Target, a bacterial peptidyl-prolyl cis-trans isomerase: MEETDSGLFIQVLQGGSGPPAGYGDEMGVHYTVWLPNGSKVDSSHDHDPPEPYPLILGSTSLIDGWVEGVTGMRMGERRKLVLPYDLAYGTEGRPPAIPAYSPLVFEVELADHIPAGEG

Starting nanobody (VHH), numbered sequentially along the chain: QVQLVESGGGLVQSGDSLRLSCTASGRFFGLAFMGWYRQAPGKRRELVADILNPENIYYADSVKGRFTISRDNTKDTVYLQMNSLKPEDTAVYYCNAQPLAQREGYWGKGTQVTVSS

Folding the sequences together gives this model.
């Protein structure tokens, strides 16, 4: 697992193919998120039917760890992300599910990708 | 953008019950924190109840034991069952939803609840 300059940790779990995701791209991202103690908070896979979270990179108001963490993903790629609290929900958190000053652990998968200008 | 539509408000007497509903419309993605806030005249908006899932539910002390929050994810709807209503519960009640991975949430327009003595 590699730490970036922001303090985000990234580990590629499964490589993908095609162009890397960049700003302006439409993306669909499956995710699972845990607290550091291993408690699962949420997963896009738990929906019925399961659907990836849709976003436009650079436009959707994402937490900072996601902006950095999903940039450059290729279709089908899976990553583990460890977000320090300042790249997640910060000093306030979103209690009770996400405490103040909480790091978060994500697993993300790029499940849909429309590069800018192709839509 | 998610749009939130509240319903179920009204004028009731002290001791009565009301059930508020809030339905998310538009493209909704992943689980969101969903909650109810209220604002009485001349007061700040306050959190009443919040739910992510059955294991992550919050109630303000002023409503514990009287109010119950629940959600139906197949309908993208959150409910607030308000029992034993008091005049102090009079307020505009707002629905809030914040999808996980987003920095900010979405707000409904509010529904008025008025409890007469």
């Amino acid at each position: 697992m590699e730490e970036t300059d922001s303090g985000l940790f990234i580990q590629v779990l499964q490589g993908g193919s095609g162009p890397p995701a960049g700003y302006g791209d439409e993306m669909g991202v499956h995710y699972t998120v845990w607290l550091p103690n291993g408690s699962k908070v949420d997963s896009s896979h738990d929906h019925d039917p399961p659907e990836p979270y849709p976003l436009i990179l650079g436009s959707t108001s994402l937490i900072d760890g996601w902006v950095e963490g999903v940039t450059g993903m290729r279709m089908g790629e899976r990553r583990k992300l460890v977000l320090p609290y300042d790249l997640a929900y910060g000093t306030e958190g979103r209690p009770p599910a996400i405490p103040a000053y909480s790091p978060l652990v994500f697993e993300v998968e790029l499940a849909d990708h429309i590069p800018a200008g192709e839509g | 953008q998610v749009q939130l539509v509240e319903s179920g408000g009204g004028l009731v007497q002290s001791g009565d019950s009301l059930r508020l509903s809030c339905t998310a419309s538009g493209r909704f993605f992943g689980l969101a924190f969903m909650g109810w806030y209220r604002q009485a005249p001349g007061k700040r908006r306050e959190l009443v109840a919040d739910i992510l899932n059955p294991e992550n539910i919050y109630y303000a002390d002023s409503v514990k034991g009287r109010f119950t929050i629940s959600r139906d994810n197949t309908k993208d709807t959150v409910y607030l069952q308000m029992n034993s209503l008091k005049p102090e519960d009079t307020a505009v009640y707002y629905c809030n939803a914040q999808p996980l991975a987003q920095r900010e949430g979405y707000w409904g327009k509010g529904t008025q609840v008025t409890v007469s003595s």

All structures and binding changes were predicted computationally, and none was confirmed by measurement.

## Variant 1

With F to Y at position 28 and N to P at position 53, predicted affinity was higher, and this variant became the running best. In CDR1, F28 had made no steady contact, whereas Y28 hydrogen-bonded to target E26 and packed against P54, L55 and I56. In CDR2, P53 gave up asparagine's hydrogen bond to the backbone of target V41. Tyrosine's new contacts plausibly outweighed that loss.

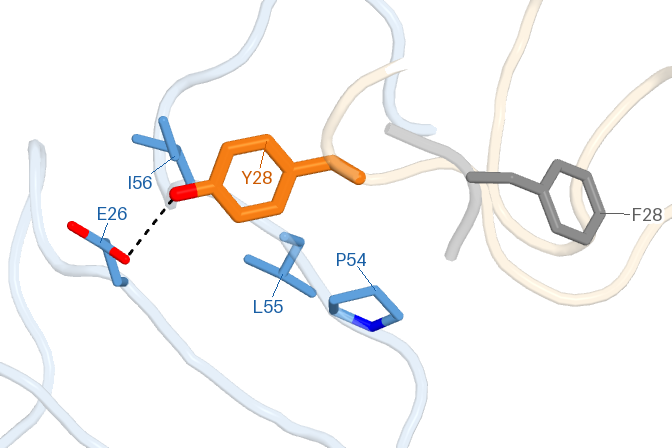
F to Y at position 28 (old side chain gray, new orange), with the old binder laid onto the new pose near target E26, P54, L55 and I56 (blue). Here and below, any dashes link polar atoms that lie close in one sampled model; only those that persist from model to model count as bonds in the text.

## Variant 2

Relative to the running best, Y to H at position 28 and Q to P at position 102 made a far poorer predicted binder. No reliable pose emerged. Histidine offered less surface for the target's P54–I56 stretch, and proline in CDR3 could not reproduce glutamine's hydrogen bond to target Y53. Either could have been responsible.

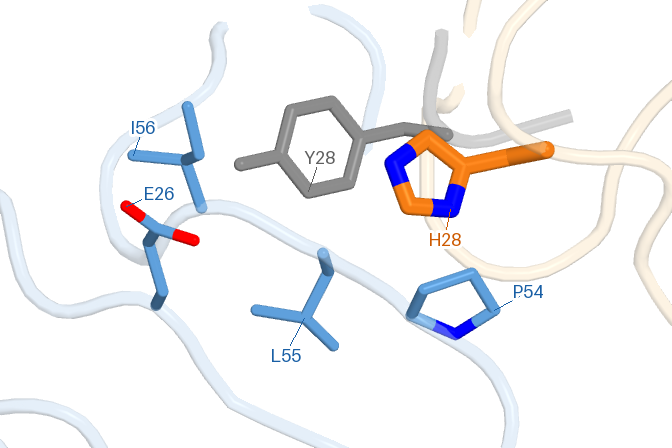
Y to H at position 28, laid onto the earlier pose near target E26, P54, L55 and I56.

## Variant 3

Predicted binding after Y to H at position 28, D to N at 50, P to G at 99 and A to W at 101 was far weaker. The complex could not be modelled confidently. Asparagine removed the charge that had paired with target R94, and glycine removed the ring resting on target Y53. Tryptophan may have crowded the spot where alanine had fitted against target W66.

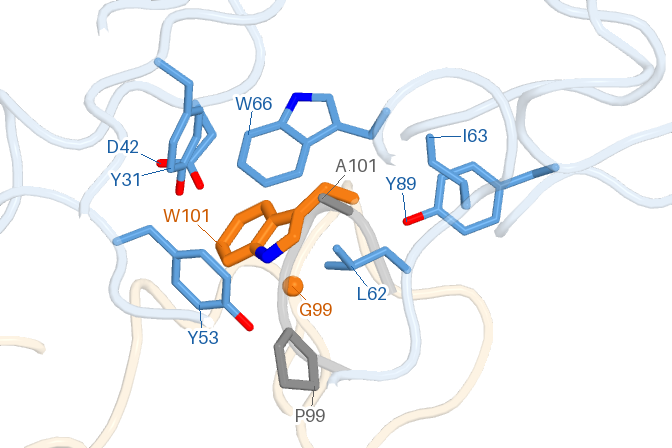
A to W at position 101 and P to G at 99, near target Y53, I63 and W66.

## Variant 4

N to L at position 56 and Q to F at position 98 sent predicted binding far below the running best, leaving no trustworthy pose. N56 had only grazed the target, but Q98 had hydrogen-bonded to target R94. A phenyl ring could not keep that bond, making position 98 the likelier cause.

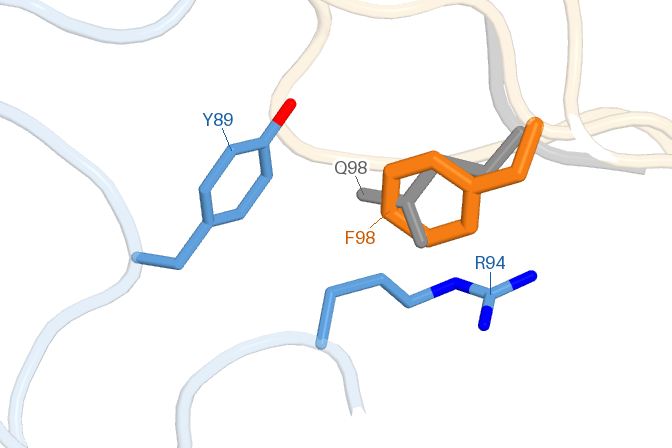
Q to F at position 98, near target Y89 and R94.

## Variant 5

With Y to F at position 58 and L to A at position 100 swapped in, the binder ended up weaker in the prediction. L100 had packed against target Y31, V33 and D42. Alanine retained only Y31, though its backbone hydrogen-bonded to target Y89. F58 kept target P96 and added A97, while binder Y28 lost several contacts. An underfilled hydrophobic site at position 100 was a plausible explanation.

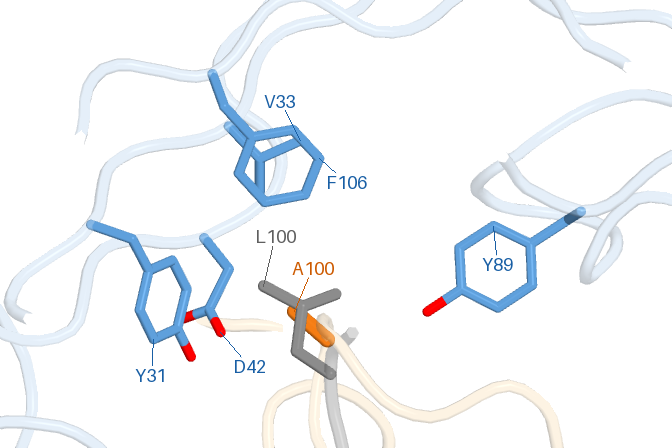
L to A at position 100, near target Y31, V33 and D42.

## Variant 6

Given F to E at position 33 and Q to I at position 102, predicted affinity decreased sharply, and the pose was uncertain. F33 in CDR1 had lain against target R94, A97 and I98, a largely nonpolar surface that probably suited a ring better than a carboxylate. Isoleucine also lacked the amide that had bonded to target Y53.

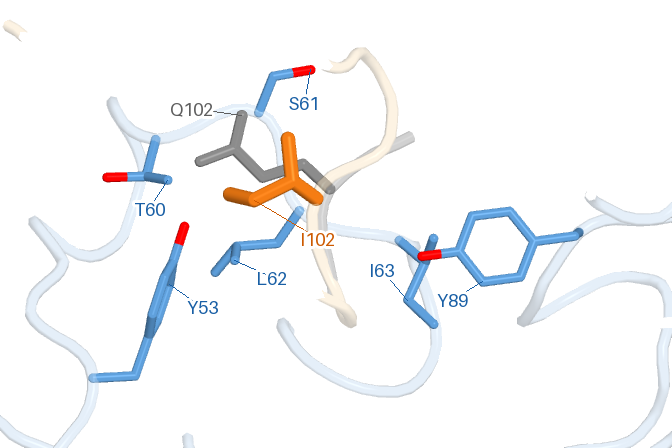
Q to I at position 102, near target Y53, S61 and L62.

## Variant 7

Once F to V at position 33 and Q to T at position 102 were in the sequence, predicted affinity was much lower, with no dependable pose. Valine remained hydrophobic and threonine polar, but both were shorter than the residues they replaced. They may have fallen short of target R94 and Y53, respectively.

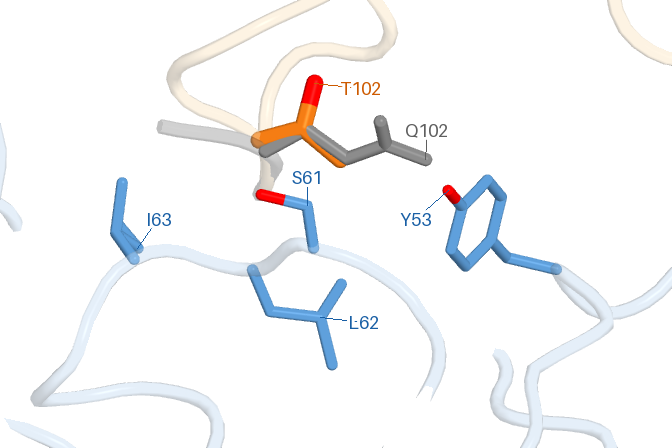
Q to T at position 102, near target Y53, S61 and L62.

## Variant 8

Together, L to M at position 31, I to T at 57, Y to F at 58 and L to I at 100 made a better predicted binder, which became the running best. I100 kept target Y31 and V33, traded D42 for F106, and hydrogen-bonded through its backbone to Y89. F58 again covered target P96 and A97. M31 only brushed target H47, T57 made no steady contact, and Y28 lost its bond to target E26.

Variant 5 had shared F58 but fared worse, suggesting that hydrophobic bulk at position 100 mattered.

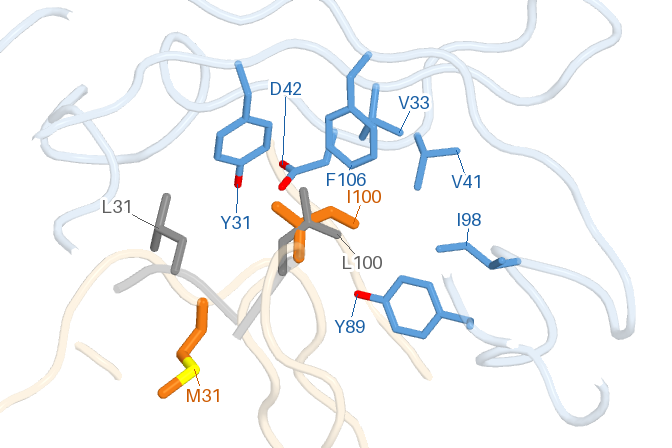
L to I at position 100 and L to M at 31, with target Y31, V33, Y89 and F106.

## Variant 9

Modelled binding after M to I at position 31 and D to G at position 50 was much weaker. Neither new residue held a steady contact. Glycine abolished the salt bridge to target R94, and binder F33 and N96 also lost hold of that arginine. This suggested that D50 helped organize several contacts around it.

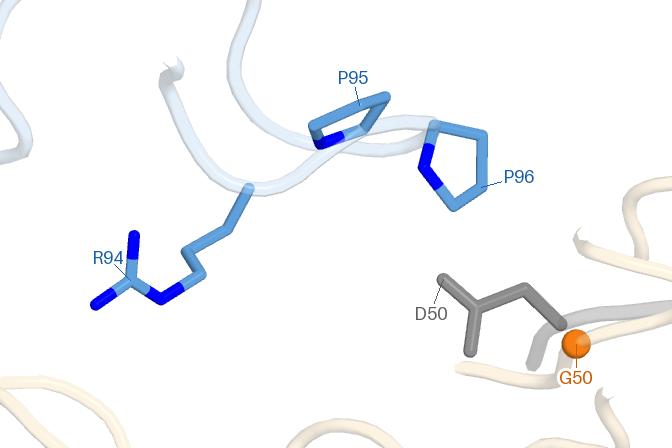
D to G at position 50, near target R94, P95 and P96.

## Variant 10

F to T at position 33 and P to S at position 53 took predicted binding steeply down from the running best. F33's packing on target R94 and I98 vanished, as did P53's on target H47. The pose shifted and D50 lost its salt bridge, so the ring at position 33 may have braced that pairing.

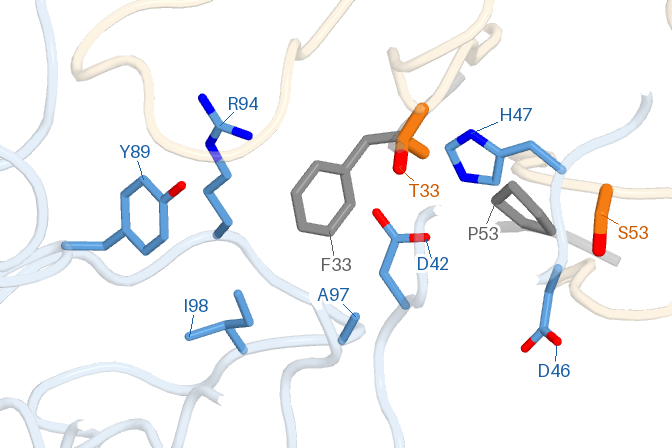
F to T at position 33 and P to S at 53, near target H47, R94 and I98.

## Variant 11

Swapping D to E at position 50 and L to G at position 52 left a weaker predicted binder. Glutamate preserved both the salt bridge to target R94 and the packing on P96. Glycine lost leucine's contacts with target V41 and A97, which seemed the likelier cost, even though binder F33 picked up both residues.

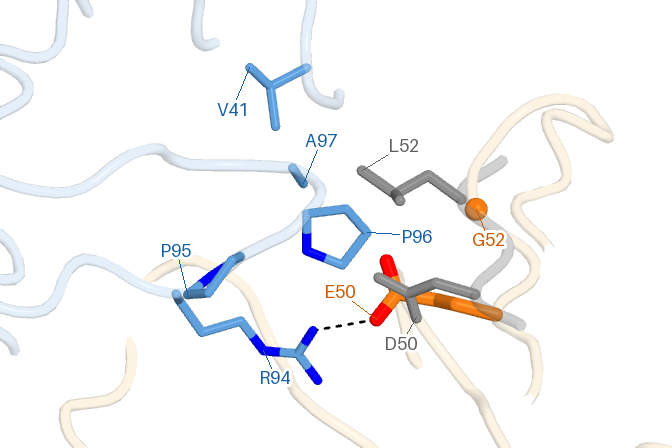
D to E at position 50 and L to G at 52, near target V41, R94 and A97.

## Variant 12

With G to H at position 30 and N to T at position 56, expected affinity increased, giving a new running best. Glycine had scarcely reached the target. H30 packed along the target's D48, P49 and E51 and hydrogen-bonded to both E51 and the P49 backbone. A polar ring able to donate hydrogen bonds apparently suited this acidic loop. Position 56 made no steady contact before or after.

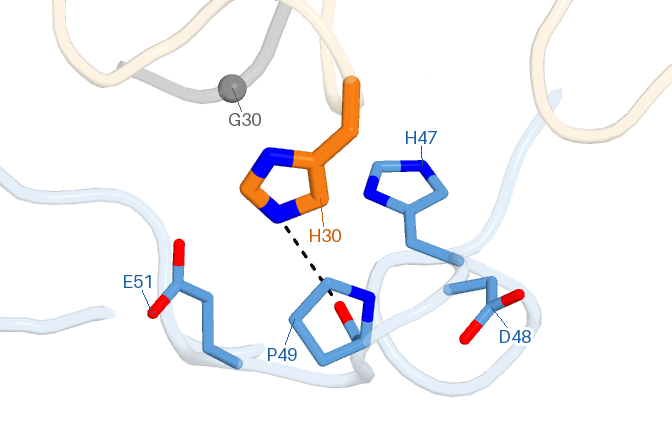
G to H at position 30, with the old binder laid onto the new pose near target D48, P49 and E51.

## Variant 13

Once P to F at position 53 and R to Y at position 103 were introduced, computed affinity was lower. F53 still packed on target H47. Y103 kept the backbone hydrogen bond with target S61 but lost arginine's salt bridge to D64 and its bond to the T60 backbone. Binder H30 also let go of target D48 and P49. The missing positive charge probably contributed.

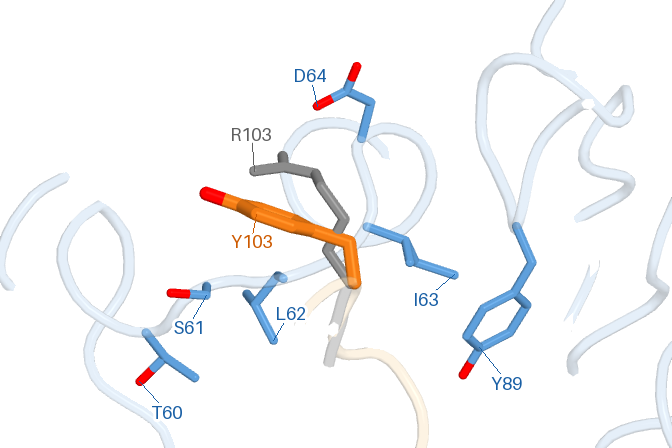
R to Y at position 103, near target T60, S61 and D64.

## Variant 14

E to G at position 55 and P to L at position 99 made a roughly equivalent predicted binder, and the running best stayed in place. Position 55 had no steady contact either way. Leucine packed on target Y53 as proline had, and its backbone bonded to target Y89, while a few contacts elsewhere lapsed. Either nonpolar side chain seemed adequate.

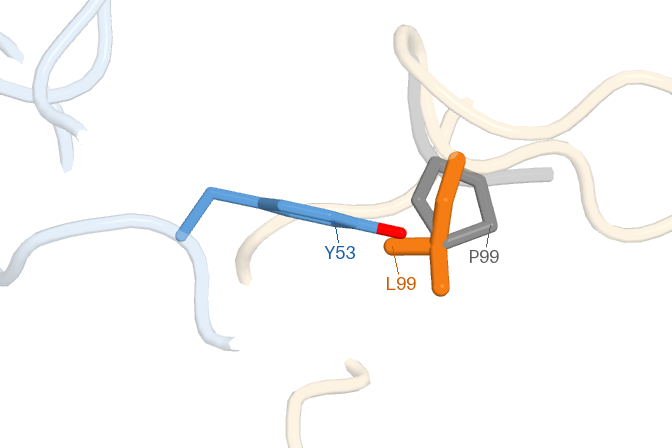
P to L at position 99, beside target Y53.

## Variant 15

Predicted binding after A to Y at position 32 and R to K at position 103 was stronger, and both were carried forward. Lysine lost the bond to target T60 but kept the D64 salt bridge and S61 backbone bond, while packing against L62 and I63. Retaining charge while adding nonpolar contact may have helped. Y32 made no steady target contact, though an indirect effect remained possible.

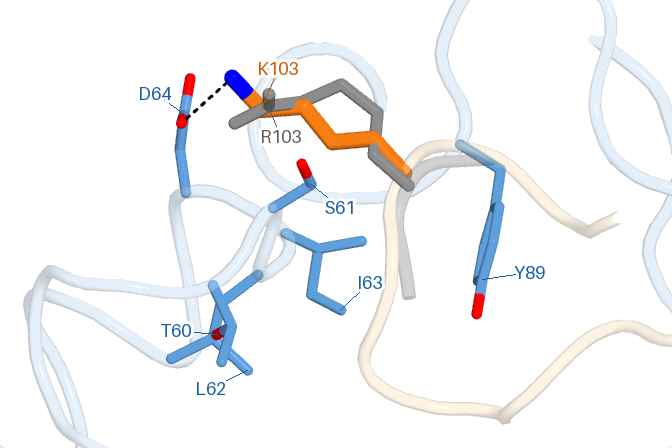
R to K at position 103, near target S61, L62, I63 and D64.

## Variant 16

R to G at position 27 and Y to F at position 28 left predicted binding about level with the running best, and neither was kept. Glycine lost a salt bridge to target E51, while F28 retained only target P54. The contacts did not explain why these losses cost so little.

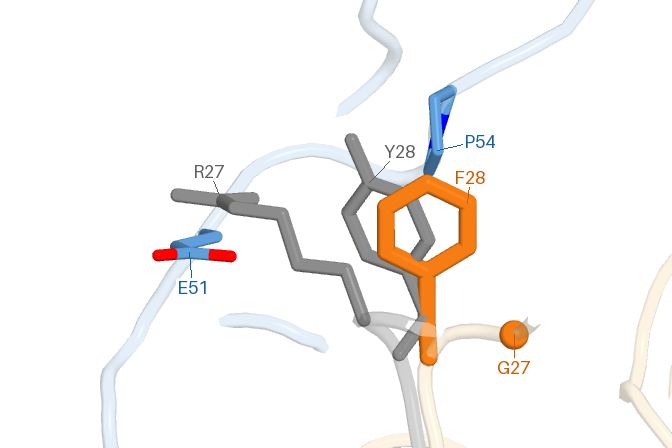
Y to F at position 28 and R to G at 27, near target E51 and P54.

## What the predictions favored

Variant 15 was the overall best, with a confidently modelled interface and far stronger predicted binding than the start.

Final sequence: QVQLVESGGGLVQSGDSLRLSCTASGRYFHMYFMGWYRQAPGKRRELVADILPPETTFYADSVKGRFTISRDNTKDTVYLQMNSLKPEDTAVYYCNAQPIAQKEGYWGKGTQVTVSS

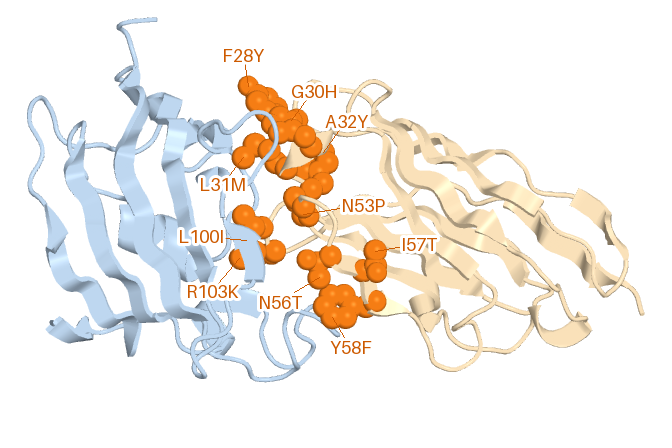
The final complex, with the target pale blue, the binder pale orange and side chains that differ from the start as orange spheres.

Substitutions always came in groups, so these preferences were inferences. Around target R94, the predictions favored an acid at binder position 50, an aromatic ring at 33, and the amides of N96 and Q98. Nearby, nonpolar L52 and F58 covered the target's P96–A97 stretch.

In CDR3, they favored a bulky aliphatic residue at 100 for target Y31, V33 and F106, and a nonpolar one at 99 for target Y53. A small residue at 101 fitted beside target W66, glutamine at 102 bonded to target Y53, and a positive charge at 103, preferably lysine, met target D64. In CDR1, they favored histidine at 30 for the target's acidic loop and tyrosine or phenylalanine at 28 against target P54.

The changes to avoid were those seen in poorer predicted binders: removing the charge at 50 or 103, shrinking 33, 52 or 100, replacing Q98 or Q102, and placing histidine at 28 or tryptophan at 101.